The target was N-acetylmuramoyl-L-alanine amidase from Bacillales.

Target sequence: MVAITEDFIPISNTNRPGTVLAPTHVTVHETANTDVGADAAMHADYVKGQDAQDRQVSWHYTVDDETIIQHLPNDEIGWHAGSEGNDQSVGIELCVNQNGNFAQTRAQAVELIQMLMSDLNVSLENVVTH

Starting nanobody, numbered sequentially along the chain: QVQLQESGGGLVQAGGSLRLSCAASGTIVSDRIMGWYRQAPGKEREFVAAINSGGGTNYADSVKGRFTISRDNAKNTVYLQMNSLKPEDTAVYYCAVDERDYPGPGPYDYWGQGTQVTVSS

Predicted starting complex, target first:
Amino acid sequence: MVAITEDFIPISNTNRPGTVLAPTHVTVHETANTDVGADAAMHADYVKGQDAQDRQVSWHYTVDDETIIQHLPNDEIGWHAGSEGNDQSVGIELCVNQNGNFAQTRAQAVELIQMLMSDLNVSLENVVTH
Amino acid sequence: QVQLQESGGGLVQAGGSLRLSCAASGTIVSDRIMGWYRQAPGKEREFVAAINSGGGTNYADSVKGRFTISRDNAKNTVYLQMNSLKPEDTAVYYCAVDERDYPGPGPYDYWGQGTQVTVSS
Repeated sequence: MVAITEDFIPISNTNRPGTVLAPTHVTVHETANTDVGADAAMHADYVKGQDAQDRQVSWHYTVDDETIIQHLPNDEIGWHAGSEGNDQSVGIELCVNQNGNFAQTRAQAVELIQMLMSDLNVSLENVVTH
Repeated sequence: QVQLQESGGGLVQAGGSLRLSCAASGTIVSDRIMGWYRQAPGKEREFVAAINSGGGTNYADSVKGRFTISRDNAKNTVYLQMNSLKPEDTAVYYCAVDERDYPGPGPYDYWGQGTQVTVSS
């Protein structure tokens, strides 16, 4: 069983558009942030903050070696993958922080992806990277 | 290899308009987060506007309704249309690109050299 912590972007924040998503895909990303401490909790704070609003970015899940945090409901659009990807997919960010155990992060990501495939009726063919 | 070149700055009277351009090479503006920032002497660089890869835009409160960010993908260029200019808009304007697919804390990856905008009363 995968444990997910909900920590949603406030509805009033401009990087939470509120547009309905009917997901057909899951898009897997890496955070690209190797800094010590760049874990799921830090990204949850970031995505609720002013810089994420200024840049107009948002996504559904961040995964690190200890936690999975959900930032948006699966039925709302996130801005993580360009126009087509945003309109069709739930976005997952894998942390790559230097002080993290990426093998454990990957194991948690696999469990999350399997849950989403089942819950959203998404085939493995439609789990994409980028 | 990424280069951003701003142009279109200059001296303009209050109430006037300017259009800034940011021509990009070594990156594709339609696939990136592009931003405009400005810095007046003795002040910190501040956010003006951004456009994301999905076409979503955001603006600083001080410029909403007066400034518009847009892009022309065929020219690989981002624009800032500045209308109803005020002396308070006087600053060096910088274009920036975030090459990361997914943002986190930290600066934009590349910045232009800036273009001066001076608004006289």

All structures and binding effects described here were predicted by computation, and none was measured.

Mutating Asn58 to Ile in the nanobody's CDR2 was predicted to diminish binding greatly. Asn58 had donated a hydrogen bond to the backbone of target Gln53 and rested against target Gln56. The variant could not be placed reliably on the target, perhaps because isoleucine has no polar group to make that bond. The starting design remained the template for further mutations.

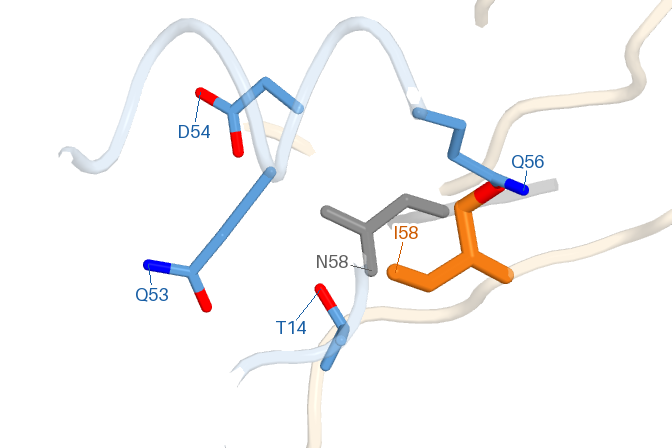
Asn58 to Ile, with the old side chain in gray, the new one in orange, and target Thr14, Gln53, Asp54 and Gln56 in blue. The close-ups each come from a single predicted structure, whose polar contacts are dashed; a bond that most other predictions lack is treated as absent in the text.

The CDR3 mutation Tyr108 to Glu was expected to hurt and was not kept. The tyrosine had lain against target Arg55. Although glutamate could in principle pair with arginine, no dependable binding geometry emerged, suggesting that a broad ring served better here than an opposite charge.

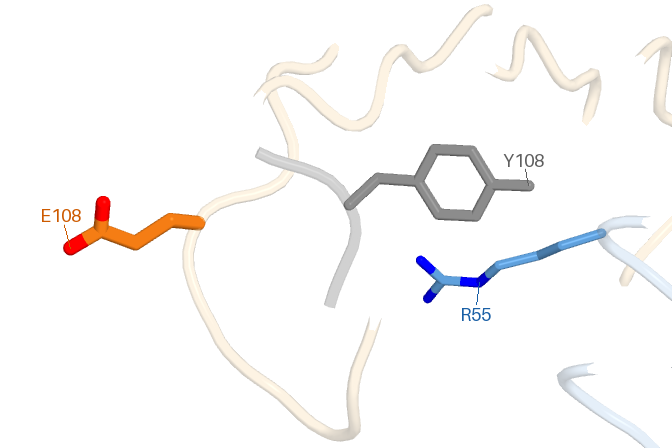
Tyr108 to Glu beside target Arg55, with the variant laid onto the earlier design's pose.

A variant combining Asn58 to Gln with Pro105 to Lys in CDR3 was predicted to bind more weakly and was dropped. Glutamine retains the amide that had bonded to target Gln53 but holds it farther out, while lysine brings a charge to where proline had met target Met42 and Tyr46. The complex was too uncertain to show which mattered.

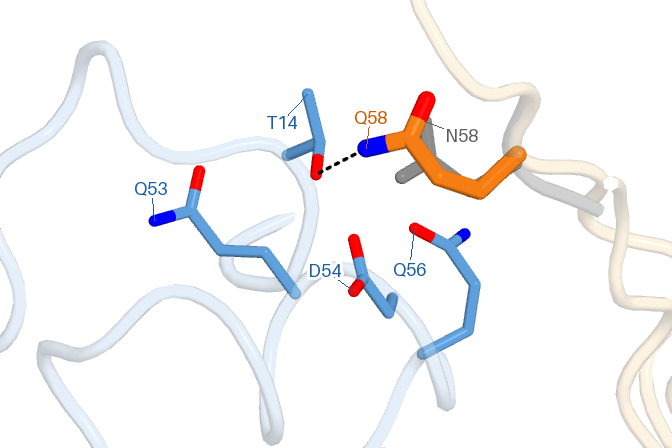
Asn58 to Gln near target Gln53, Asp54 and Gln56.

Gly56 to Leu, in CDR2, was predicted to boost binding. Glycine had only grazed target Gln56, whereas leucine settled against both that residue and target Trp79, probably covering nonpolar surface that had been left bare. Elsewhere, the nanobody's Asn58 gained a hydrogen bond to the backbone of target Asp54, and its Tyr102 gained one to the backbone of target Glu30. This variant became the template.

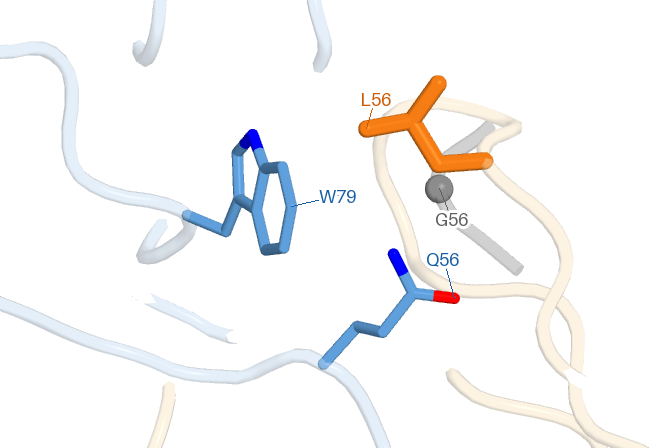
Gly56 to Leu with target Gln56 and Trp79.

Together, Leu56 to Ala and Asn58 to Trp were expected to hurt badly, and the template stood. Alanine shortened the side chain that had reached target Trp79, and tryptophan replaced the small amide bonded to the backbone of target Gln53 and Asp54. Either could have contributed, and the variant had no reliable placement to examine.

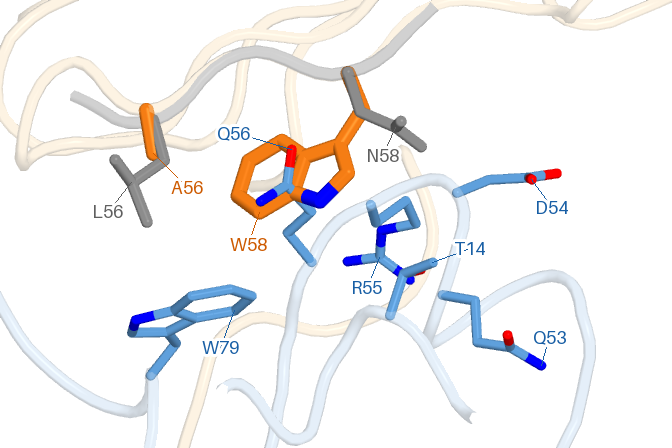
Asn58 to Trp and Leu56 to Ala, laid onto the earlier design's pose near target Gln53, Asp54, Gln56 and Trp79.

Gly104 to Tyr, in CDR3, left predicted binding about the same and was not adopted. The glycine backbone had hydrogen-bonded to target Arg55, but the tyrosine merely brushed target Thr31, Asn33, Tyr46 and Arg55. The nanobody's Tyr102 lost its bond to target Glu30, while its Arg100 was no longer close to the like charge of target Arg55. These losses and this relief may have offset each other.

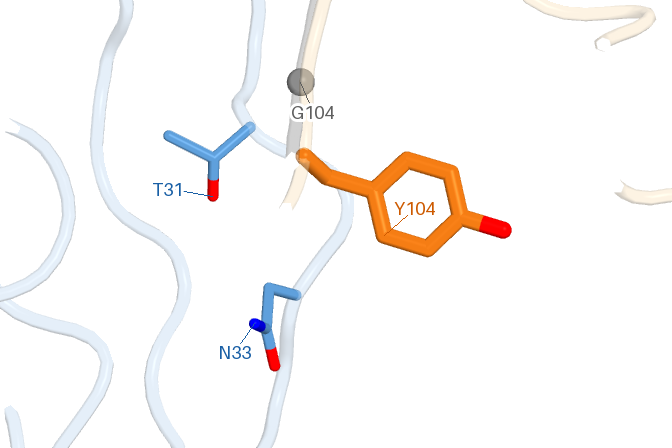
Gly104 to Tyr beside target Thr31 and Asn33.

With Leu56 to Trp and the CDR3 mutation Tyr102 to Gln, the nanobody was predicted to bind more weakly, so neither was retained. Tryptophan still met target Trp79 but no longer target Gln56. Glutamine preserved the contact with target His29 and the bond to the Glu30 backbone, yet gave up the ring's packing against target Glu30, Thr31 and Glu93. Poorer packing at either position could explain the result.

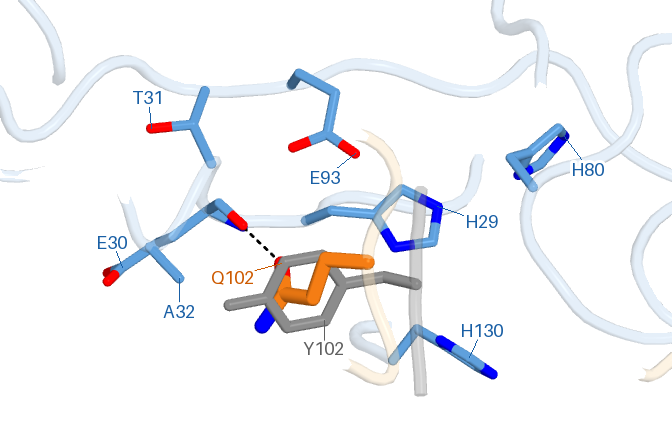
Tyr102 to Gln among target His29, Glu30, Thr31 and Glu93.

Tyr102 to Leu was expected to help. Leucine stayed against target His29 and Glu93 and exchanged Glu30 and Thr31 for Val57, Trp59 and His80. A branched hydrocarbon apparently suited this largely aromatic and nonpolar pocket well enough to outweigh the lost hydrogen bond to target Glu30, as well as a lost contact between nanobody Pro105 and target His43. The template now carried Leu56 and Leu102.

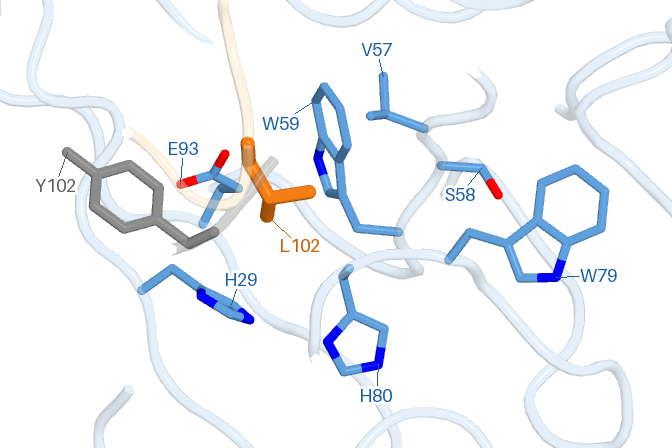
Tyr102 to Leu among target His29, Val57, Trp59, His80 and Glu93.

Pairing Leu56 to Gly with Asp101 to Glu in CDR3 was predicted to diminish binding, and the pair was discarded. Glutamate, like aspartate, lay against target His130 and hydrogen-bonded to it, but glycine lost the contact with target Trp79. The reversion was the likelier cause, since leucine alone had earlier been favored over glycine here.

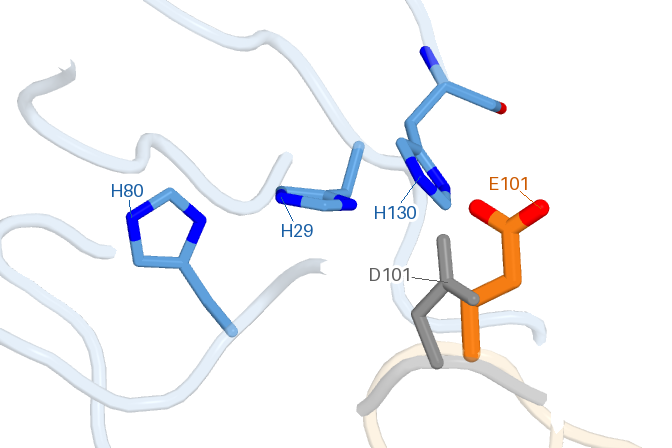
Asp101 to Glu near target His29, His80 and His130.

A variant carrying Met34 to Ala in CDR1 and Ser53 to Ala in CDR2 was predicted to bind more tightly and became the template. Nanobody residue 34 had no lasting contact with the target in either form. Ser53 had hydrogen-bonded to the backbone of target Ala81, whereas alanine only skimmed target Ala81 and Gly82. Nanobody Pro105 regained its contact with target His43, but the contacts did not readily explain the gain, and neither mutation could be credited alone.

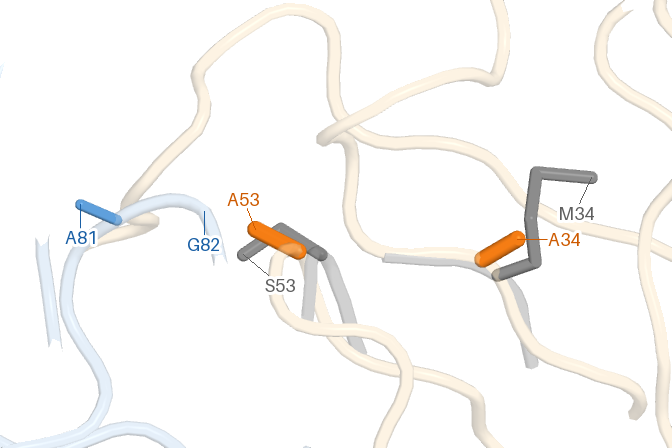
Ser53 to Ala and Met34 to Ala, with target Ala81 and Gly82.

Asn52 to Gly, in CDR2, was expected to hurt and was set aside. The asparagine had rested against target Gln56 and hydrogen-bonded to its backbone. Glycine made no persistent contact, so the loss of this small polar anchor probably accounted for the effect.

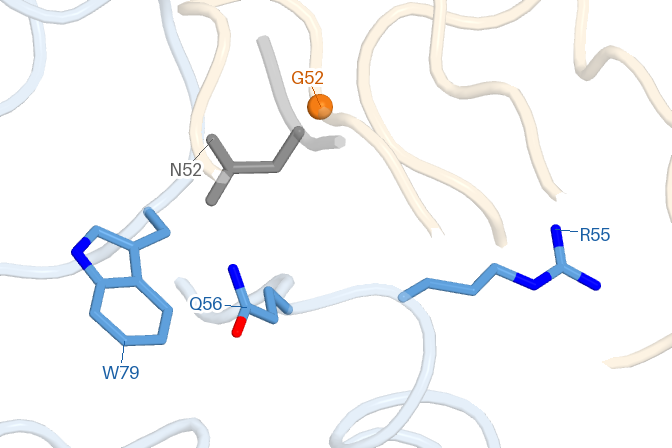
Asn52 to Gly near target Arg55, Gln56 and Trp79.

Much weaker binding was predicted for Asn52 to Asp combined with Asp101 to Gly, and the template was unchanged. Aspartate resembles asparagine in shape but cannot ordinarily donate a hydrogen bond, and it disengaged from target Gln56. Glycine abandoned target His130. Nanobody Leu102 picked up a contact with that histidine, while nanobody Ile33 lost one with target Val57. Removing both polar anchors may explain the size of the decline.

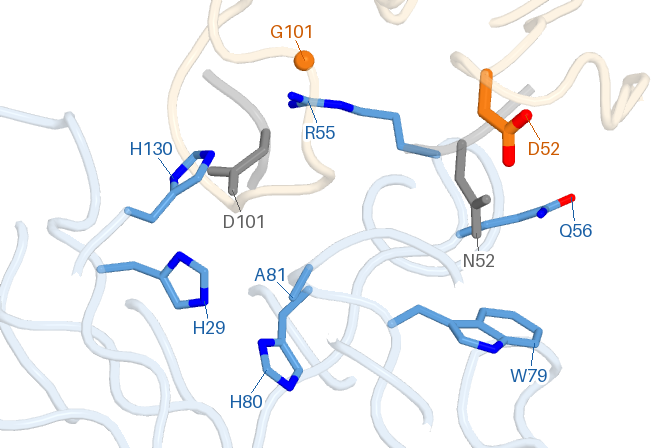
Asn52 to Asp and Asp101 to Gly, with target residues including Gln56 and His130.

Leu56 to Ser together with Leu102 to Tyr was predicted to diminish binding, and both leucines stayed. Serine still touched target Trp79 and hydrogen-bonded to target Gln56 through both backbone and side chain. Tyrosine, however, lay against target Thr31 and Glu93, away from His29, Val57, Trp59 and His80. Any benefit from the serine apparently failed to compensate for vacating that pocket.

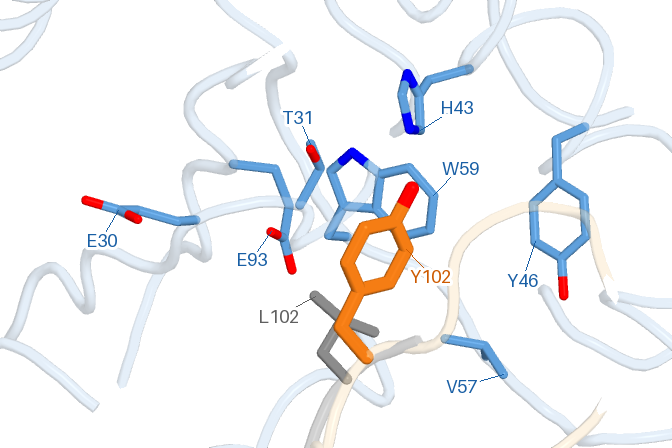
Leu102 to Tyr near target Thr31, Val57, Trp59 and Glu93.

Asp31 to Tyr, in CDR1, was expected to make little difference and was not carried forward. Neither side chain engaged the target consistently. Nanobody Asp101 gained a contact with target Ala81 and nanobody Ile33 lost those with target Arg55 and Val57, with no evident net effect.

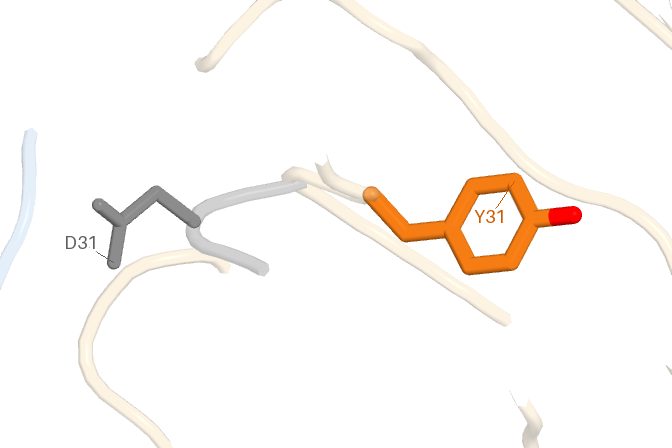
Asp31 to Tyr, with the old binder laid onto the new pose and no target residue close enough to be drawn.

Combining Thr57 to Leu in CDR2 with Tyr108 to His gave essentially unchanged predicted binding, so the template was kept. Leucine, like threonine, made only glancing contact with target Gln56. Histidine lay against target Arg55 as tyrosine had. Set beside the earlier glutamate variant, this suggested that a flat ring was the useful feature at nanobody position 108.

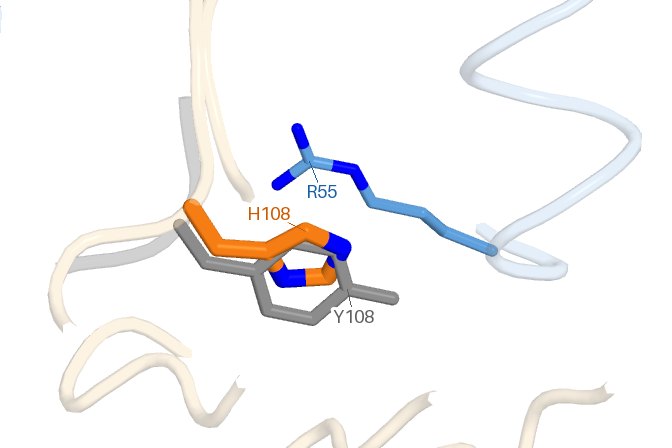
Tyr108 to His beside target Arg55.

Gly54 to Ala in CDR2, together with Pro105 to Asn, was predicted to boost binding, and both were adopted. Alanine traded the glycine's backbone hydrogen bond to target Ala81 for packing against target Gly82 and Ser83. Asparagine kept the proline's contacts with target Met42 and Tyr46, lost His43, and hydrogen-bonded to target Asn33. The backbone of nanobody Gly104 also bonded to target Asn33, and nanobody Pro103 reached target Tyr46. The added packing and the new bonds could both have contributed.

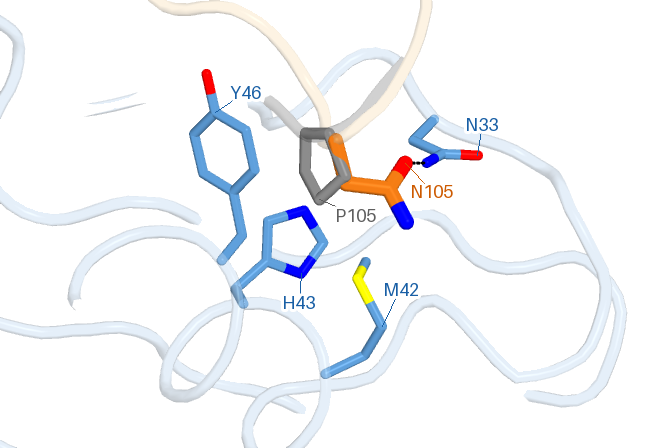
Pro105 to Asn among target Asn33, Met42, His43 and Tyr46.

This last variant was the best overall, carrying Met34 to Ala, Ser53 to Ala, Gly54 to Ala, Gly56 to Leu, Tyr102 to Leu and Pro105 to Asn. It was predicted to bind much more tightly than the starting nanobody, with a confidently modelled interface.

Final sequence: QVQLQESGGGLVQAGGSLRLSCAASGTIVSDRIAGWYRQAPGKEREFVAAINAAGLTNYADSVKGRFTISRDNAKNTVYLQMNSLKPEDTAVYYCAVDERDLPGNGPYDYWGQGTQVTVSS

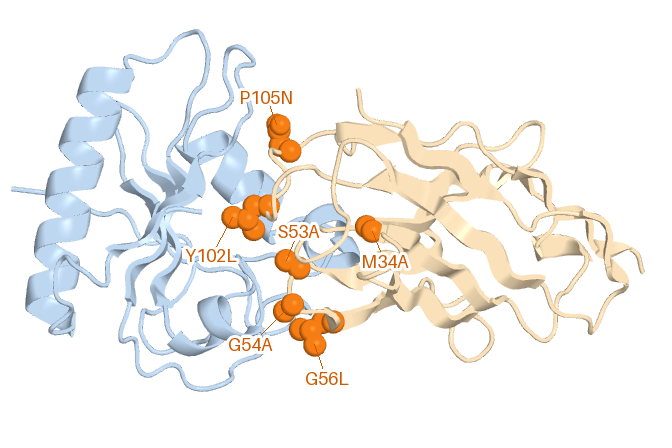
The final complex, with the target in pale blue, the binder in pale orange and the side chains that differ from the start as orange spheres.

For this target, the predictions favored medium-sized hydrophobic side chains at nanobody positions 56 and 102, with Leu56 against target Trp79 and Leu102 in the pocket of target His29, Val57, Trp59, His80 and Glu93. They favored asparagine at nanobody positions 52 and 58, bonded to the target backbone at Gln56 and at Gln53 and Asp54, respectively. Target Arg55 was best met by a ring at position 108, alongside an untested salt bridge from nanobody Asp98 and contacts from its Ile33, Pro103 and Gly106. An acidic side chain at position 101 maintained the bond to target His130.

With less certainty, because they arrived in pairs, the predictions favored alanine at nanobody positions 34, 53 and 54, and asparagine at 105 to reach target Asn33. They argued against replacing Asn52 or Asn58, placing glutamate at 108, or returning to glycine at 56 or tyrosine at 102, and they offered no reward for extra bulk at 31 or 104.